# A nanobody interface on a Haladaptatus DUF7344 protein

The nanobody covered a surface of the Haladaptatus DUF7344 domain-containing protein where a helical patch adjoined a strand and an arginine-bearing loop.

Target sequence: MAQHQRPSLPLSEACQILSSHYRRQLLCYLQTKDADVANLDELVTHIHKKSKRETTPEQVRILLIHTHIPKLADYGVIEFDRRNKDIRYRDGTKLEDFLELLPAHTHST

Starting nanobody: DVQLVESGGGLVQAGGSLRLSCAASGFTVSEADMYWGRQAPGKGREWVSDIWRDGDSIYYASSVKGRFTISRDNAKNTLYLQMNNLKPEDTALYYCVKAPDFVWPSSGTVWGQGTQVTVSS

Modelled complex:
Amino acid sequence: MAQHQRPSLPLSEACQILSSHYRRQLLCYLQTKDADVANLDELVTHIHKKSKRETTPEQVRILLIHTHIPKLADYGVIEFDRRNKDIRYRDGTKLEDFLELLPAHTHST
Amino acid sequence: DVQLVESGGGLVQAGGSLRLSCAASGFTVSEADMYWGRQAPGKGREWVSDIWRDGDSIYYASSVKGRFTISRDNAKNTLYLQMNNLKPEDTALYYCVKAPDFVWPSSGTVWGQGTQVTVSS
Repeated sequence: MAQHQRPSLPLSEACQILSSHYRRQLLCYLQTKDADVANLDELVTHIHKKSKRETTPEQVRILLIHTHIPKLADYGVIEFDRRNKDIRYRDGTKLEDFLELLPAHTHST
Repeated sequence: DVQLVESGGGLVQAGGSLRLSCAASGFTVSEADMYWGRQAPGKGREWVSDIWRDGDSIYYASSVKGRFTISRDNAKNTLYLQMNNLKPEDTALYYCVKAPDFVWPSSGTVWGQGTQVTVSS
């Protein structure tokens, strides 16, 4: 069994994952964190700051919990521990290479 | 063994009310994050409302906010959904869900079998 090398996600799956602003913001934020872990509450705060003002933190939380986290977890990109509310990026998916090429979420200065 | 049993569904006219119950066994509802979902005929599953284990984190889908109220009775180990001002578009199979503590592929989500709600005009 390969050590660190996992097959990269097919391009079509990577594009599906990265097509959502919320998923891109989640993944980029995780890459800034030590050990690639972020708590849900801090993630909601971060994404909400980069969202349009009419979006509420509650709306962001709901979309993450019921849409984006499950989708990312199904692809094996993240793990989510609901007890501690911790989201961890899975090393070796190679999505970080695609994130460096996407300009859209880097505009949230 | 974890089981969820829904009840309280039925036929109701638009504008009416129903209260759904979800009796849980094999775990304590106050120790799990719970939610209601629904599935209309020919459509995918839709999230409706959450109550998290802390009891204070309660959320609603925009389509039901102000009309539906989720609650739980820890003494009866039961989750409730009070549905007021029902509309024909609320017609669906309603089910309760115990979210897994750890979300990963093959996570242990537990689903009830559902109770049918039919809203006539």

All structures and effects on binding were computed, and are best read as plausible estimates rather than measurements. Numbering ran sequentially along each chain, without an antibody scheme. Every mutation was in the binder, and each mutant was built on and compared with the working design, the best up to that point.

## CDR3 along the strand, CDR2 on the helical patch

Relative to the starting design, p.Tyr59Asn and p.Phe102Asn made a far poorer predicted binder. In CDR2, Tyr59 had rested on target Glu58, Arg61 and Ile62 and hydrogen-bonded to Arg61, while Phe102 in CDR3 had covered target Glu79 and Asp81. The mutant could not be placed reliably, perhaps because asparagine offered too little packing surface.

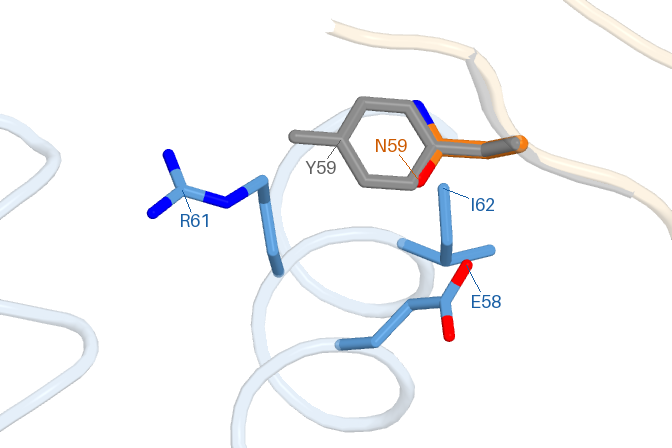
The p.Tyr59Asn mutation overlaid on the earlier pose, with the old side chain gray, the new one orange, and target Glu58, Arg61 and Ile62 blue. Dashes in these pictures mark polar contacts in a single prediction; a bond that most other predictions lack is treated as absent in the text.

Predicted binding after p.Phe102Gly and p.Trp104Phe was greatly reduced. Binder Trp104 had spanned target Gly76, Ile78, Glu79 and Arg90. The new contacts were uncertain, but shrinking one CDR3 ring and removing another probably sacrificed packing along the strand.

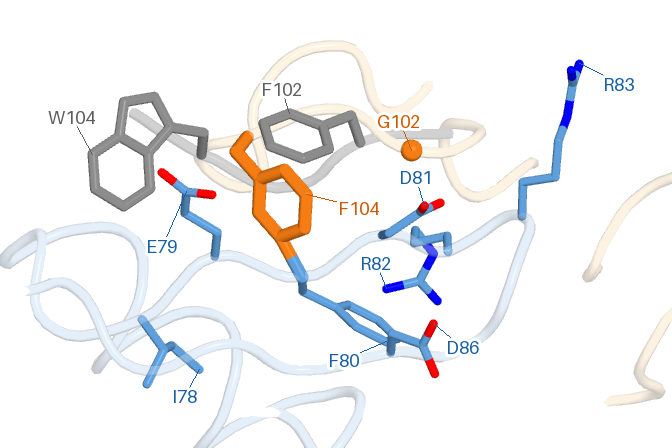
Mutations p.Phe102Gly and p.Trp104Phe beside target Ile78 through Arg83.

The pair p.Ala99Val and p.Val103Thr was computed to be strongly destabilizing for binding. Both original CDR3 residues had touched target Arg82, and Val103 had also packed and shared a backbone hydrogen bond with target Phe80. No dependable arrangement emerged; added bulk at 99 or a partly buried hydroxyl at 103 may have interfered.

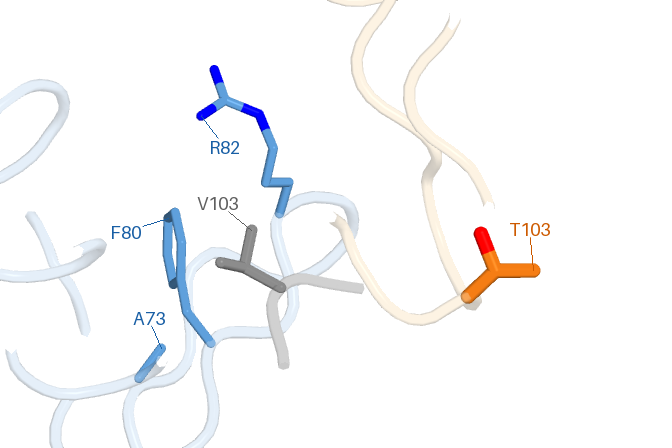
Overlay of p.Val103Thr on the earlier pose, with target Ala73, Phe80 and Arg82.

Against the working design, p.Phe102Asp and p.Val103Pro gave a much weaker predicted binder. Aspartate introduced negative charge where the ring had met target Glu79 and Asp81, and proline lacks the amide hydrogen used in strand pairing. Either might explain why the complex was poorly defined.

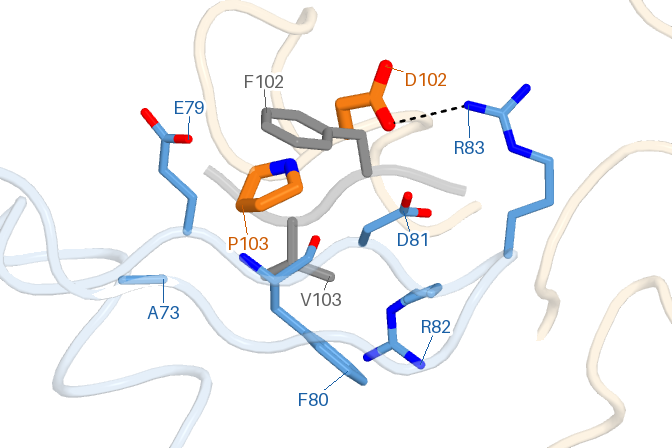
Mutations p.Phe102Asp and p.Val103Pro near target Glu79, Phe80 and Asp81.

Modelled binding after p.Ala99Tyr and p.Val103Ser was reduced. Although the binder's placement was doubtful, tyrosine plausibly crowded target Arg82, while serine offered target Phe80 less nonpolar surface than valine had.

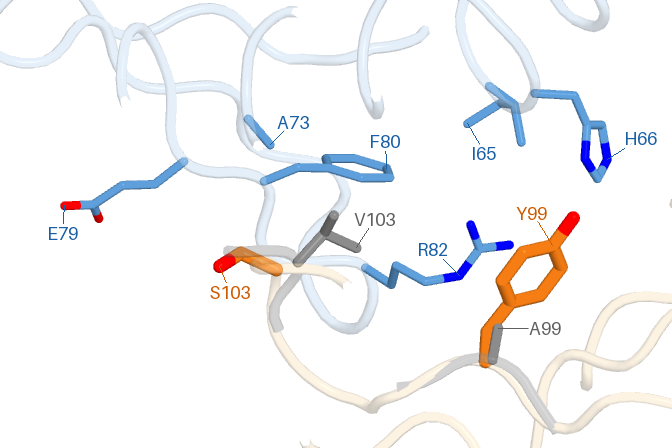
Overlay of p.Ala99Tyr and p.Val103Ser on the earlier pose, with target His66, Phe80 and Arg82.

For p.Asp50Ser with p.Phe102His, the prediction was a strongly destabilized complex. Asp50 in CDR2 had hydrogen-bonded to target His66. Serine may have been too short to do so, and histidine too polar to replace phenylalanine, but no trustworthy geometry supported either reading.

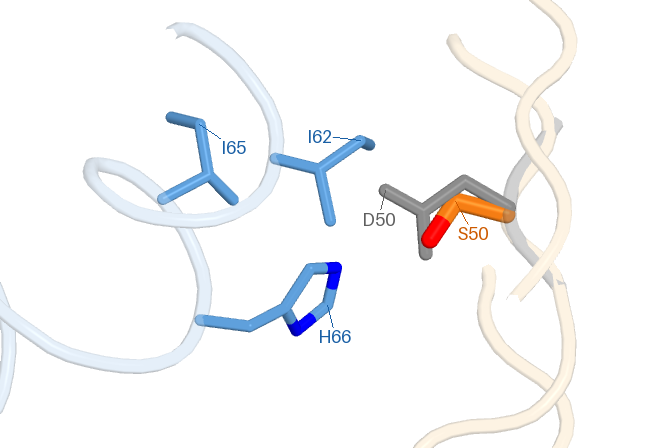
Overlay of p.Asp50Ser on the earlier pose, with target Ile62, Ile65 and His66.

Compared with the working design, p.Phe102Lys and p.Val103Phe made a far poorer predicted binder, with no settled position on the target. Lysine could in principle complement target Glu79 and Asp81, but lost ring packing, or crowding at target Phe80 and Arg82, may have outweighed any attraction.

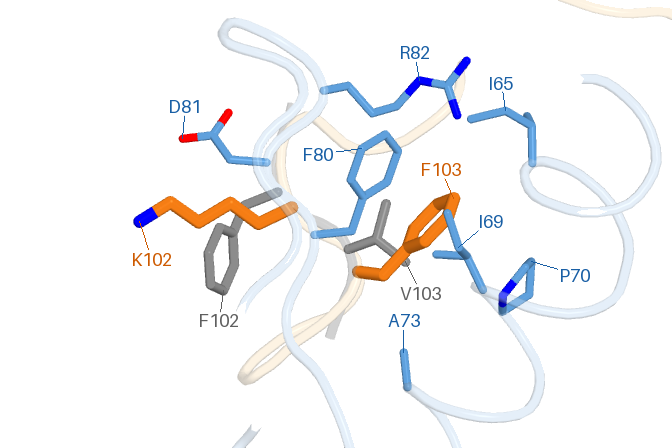
Mutations p.Phe102Lys and p.Val103Phe near target Phe80, Asp81 and Arg82.

Expected binding after p.Arg53Trp and p.Tyr59Val fell sharply. Replacing Arg53 in CDR2 removed a positive charge near target Arg82, which might have relieved repulsion. The new interface was unresolved, although tryptophan's bulk or the loss of tyrosine's helical contacts could have cost more.

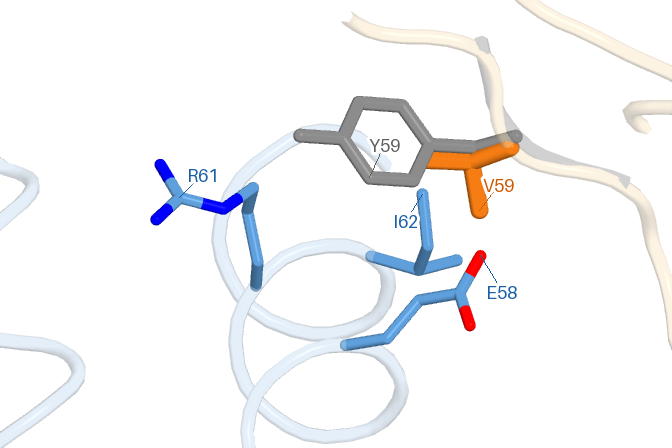
Overlay of p.Tyr59Val on the earlier pose, with target Glu58, Arg61 and Ile62.

## CDR3 between target Ala73 and Arg82

The pair p.Phe102Met and p.Pro105Gln was predicted to be strongly stabilizing for binding. Binder Met102 retained the packing against target Glu79 and Asp81. Where Pro105 had leaned on target Ala73 and Asp74, Gln105 made a backbone-to-backbone hydrogen bond with Ala73 and touched Gly76. Replacing proline frees a backbone amide, a plausible source of the gain, although neither mutation was tested alone. Both entered the working design.

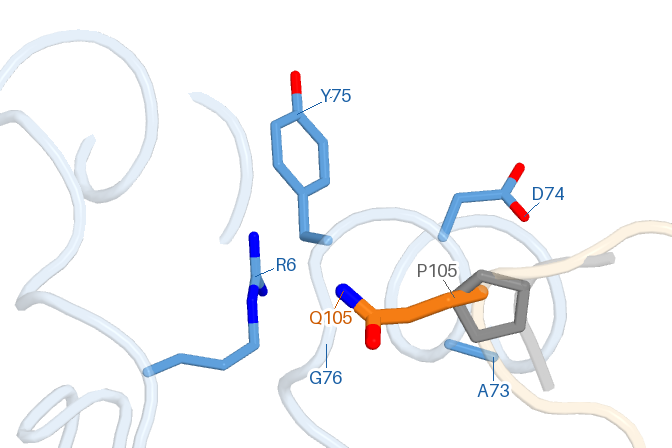
The p.Pro105Gln mutation beside target Ala73, Asp74, Tyr75 and Gly76.

Relative to this new working design, p.Met102Trp and p.Gln105Asn produced a much poorer predicted binder that could not be confidently positioned. Tryptophan may have been too bulky for methionine's place on the strand. Asparagine retains a backbone amide, so that group alone was apparently no guarantee of a fit.

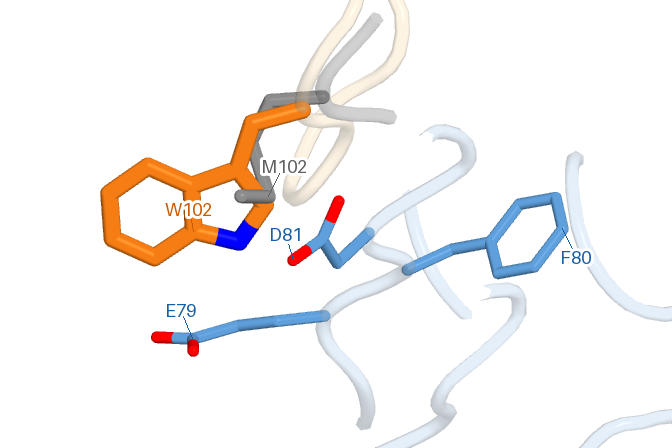
The p.Met102Trp mutation beside target Glu79, Phe80 and Asp81.

Computed binding after p.Ala99Arg and p.Pro100Asp dropped steeply. Binder Ala99 had lain against target Arg82, which Pro100 only grazed. With the new contacts unknown, repulsion between arginines and a loosened CDR3 remained possible explanations.

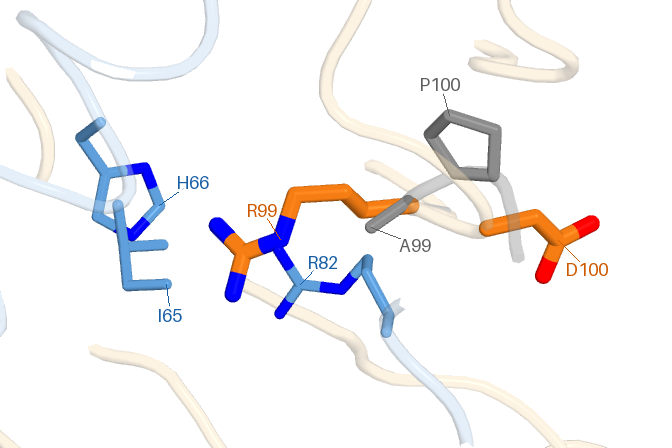
Overlay of p.Ala99Arg and p.Pro100Asp on the earlier pose, with target Ile65, His66 and Arg82.

For p.Met102Arg with p.Val103Thr, the modelled effect on binding was severely destabilizing. Both put polar groups where nonpolar side chains had covered target Glu79 through Arg82. The cost of burying them may explain why no clear binding mode appeared.

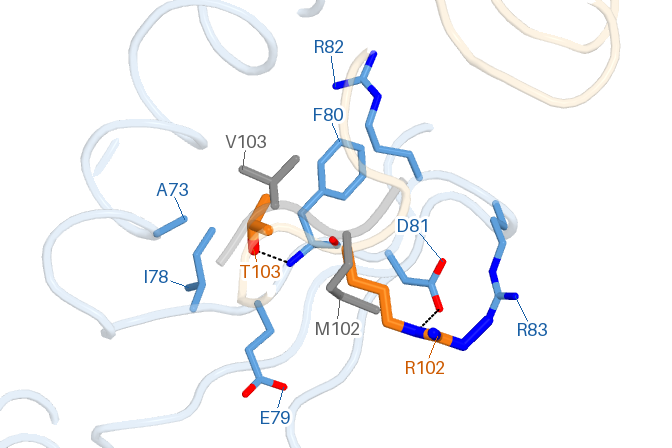
Mutations p.Met102Arg and p.Val103Thr along target Ile78 through Arg83.

## Aromatic contacts and the His66 region of the target

Against the working design, p.Tyr35Phe and p.Trp104Tyr made a better predicted binder. In CDR1, Tyr35 had contacted target His66, whereas Phe35 met Arg82. Binder Tyr104 kept target Gly76, Glu79 and Arg90 but gave up Ile78, and binder Tyr59 lost target Glu58. These contacts did not readily explain the gain or assign it to either mutation. Both were carried forward.

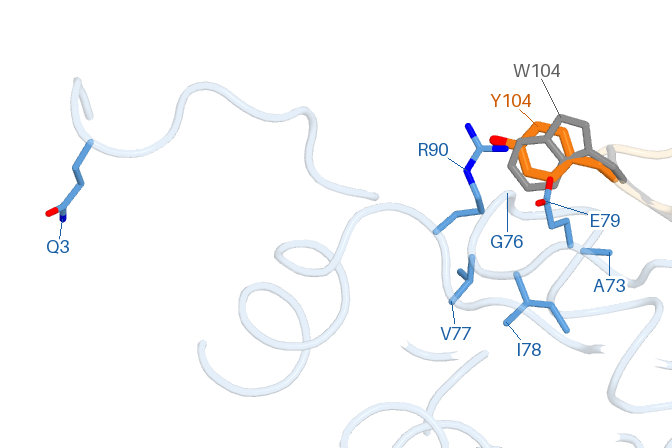
The p.Trp104Tyr mutation among target Gly76, Ile78, Glu79 and Arg90.

Predicted binding after p.Met102Gly and p.Tyr104Phe was greatly reduced, and the geometry became uncertain. Glycine removed the side chain covering target Glu79 and Asp81 and probably slackened the loop, while phenylalanine lacked a hydroxyl that may have suited target Glu79 and Arg90.

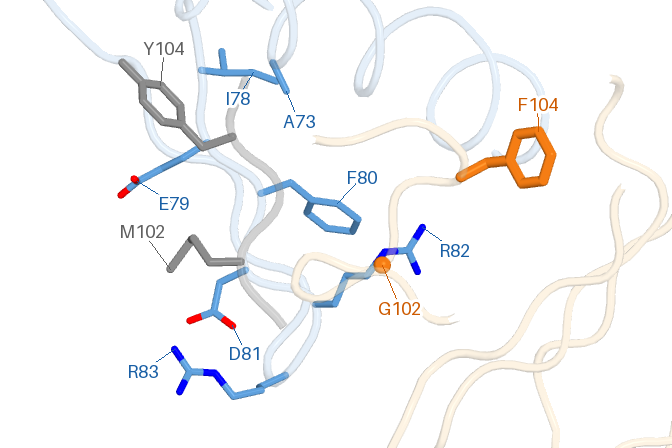
Overlay of p.Met102Gly and p.Tyr104Phe on the earlier pose, with target Ile78 through Arg83.

The CDR2 pair p.Arg53Gly and p.Tyr59Asp was computed to destabilize binding heavily. By then, Arg53 lay against target Arg83, and Tyr59 against target Arg61, Ile62 and Ile65. The mutant had no reliable placement; both replacements likely shed packing, and aspartate would poorly match the isoleucines.

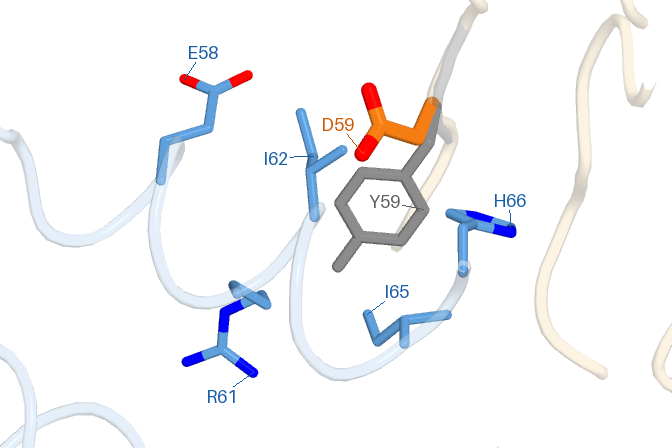
Overlay of p.Tyr59Asp on the earlier pose, with target Glu58, Arg61, Ile62 and Ile65.

Compared with the working design, p.Asp50Gln and p.Tyr104Phe yielded a far weaker predicted binder whose contacts could not be assigned. The longer, neutral glutamine may have broken the hydrogen bond to target His66, though the missing hydroxyl at 104 could also have contributed.

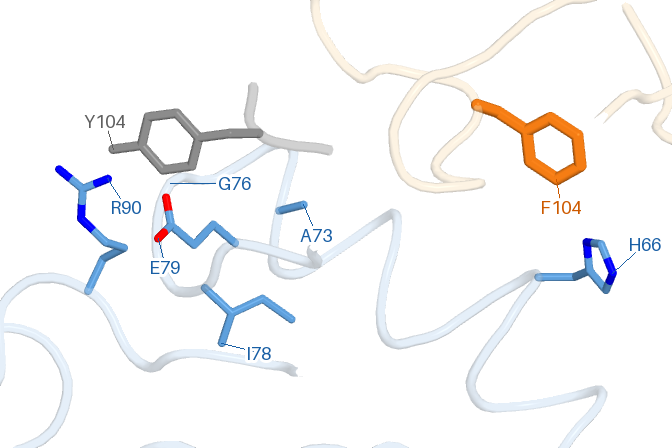
Overlay of p.Tyr104Phe on the earlier pose, with target Gly76, Glu79 and Arg90.

Modelled binding after p.Met102Arg and p.Gln105Ser was reduced. Binder Arg102 formed a salt bridge with target Asp81 but approached the like-charged Arg83. Binder Ser105 lost the backbone bond and only brushed target Ala73 and Asp74, while binder Tyr104 left target Gly76 and Arg90. These costs apparently outweighed the gains elsewhere: binder Tyr59 touched target Glu58 and hydrogen-bonded to Arg61, and binder Ser106 gained a backbone hydrogen bond to target Asp74.

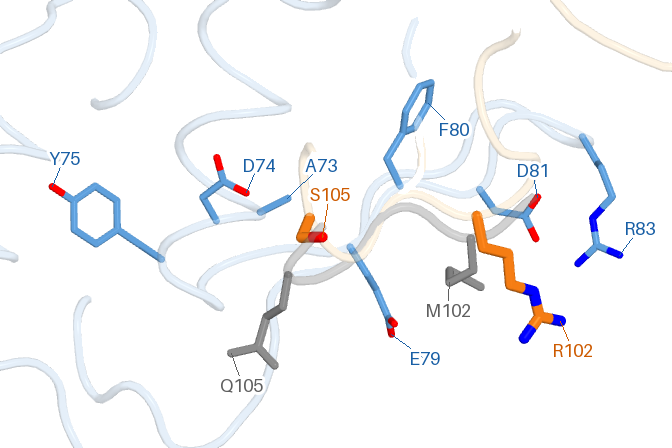
Mutations p.Met102Arg and p.Gln105Ser with target Ala73, Asp74, Asp81 and Arg83.

## The interface as a whole

The best design combined p.Tyr35Phe, p.Phe102Met, p.Trp104Tyr and p.Pro105Gln. It was predicted to bind far better than the starting nanobody, with moderate confidence in its interface.

Final nanobody: DVQLVESGGGLVQAGGSLRLSCAASGFTVSEADMFWGRQAPGKGREWVSDIWRDGDSIYYASSVKGRFTISRDNAKNTLYLQMNNLKPEDTALYYCVKAPDMVYQSSGTVWGQGTQVTVSS

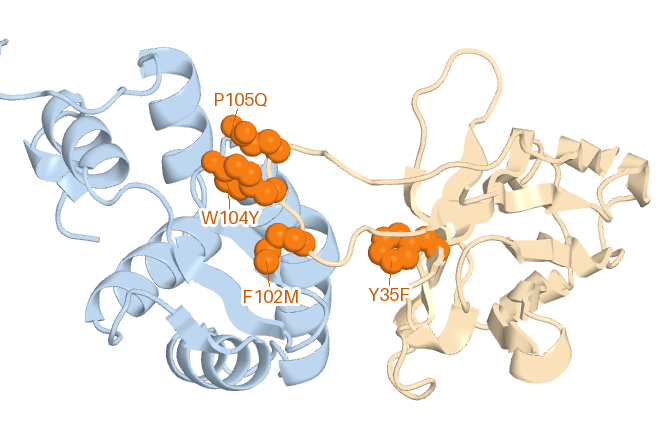
The final complex, with the target pale blue, the binder pale orange and side chains differing from the start as orange spheres.

The predictions favored a CDR3 held through its backbone, with binder Asp101, Val103 and Gln105 bonded to target Arg82, Phe80 and Ala73, respectively. Its preferred side chains were small at 99, flexible and nonpolar at 102, compact and nonpolar at 103, and aromatic at 104. Met102 was favored together with Gln105, and Tyr104 together with Phe35.

Around that loop, the favored binder kept acidic Asp33 and Asp50 facing target Arg82 and His66, basic Lys65 facing target Glu58, and aromatic Trp47, Trp52 and Tyr59 on the helical patch. Of these, only 50 and 59 were varied.

The predictions disfavored mutants that enlarged binder Ala99, replaced Asp50 or Val103, shortened Tyr59, put phenylalanine at 104, or put glycine, tryptophan or a polar or charged residue at 102. Because every mutant carried paired mutations, these preferences for individual positions remained inferences.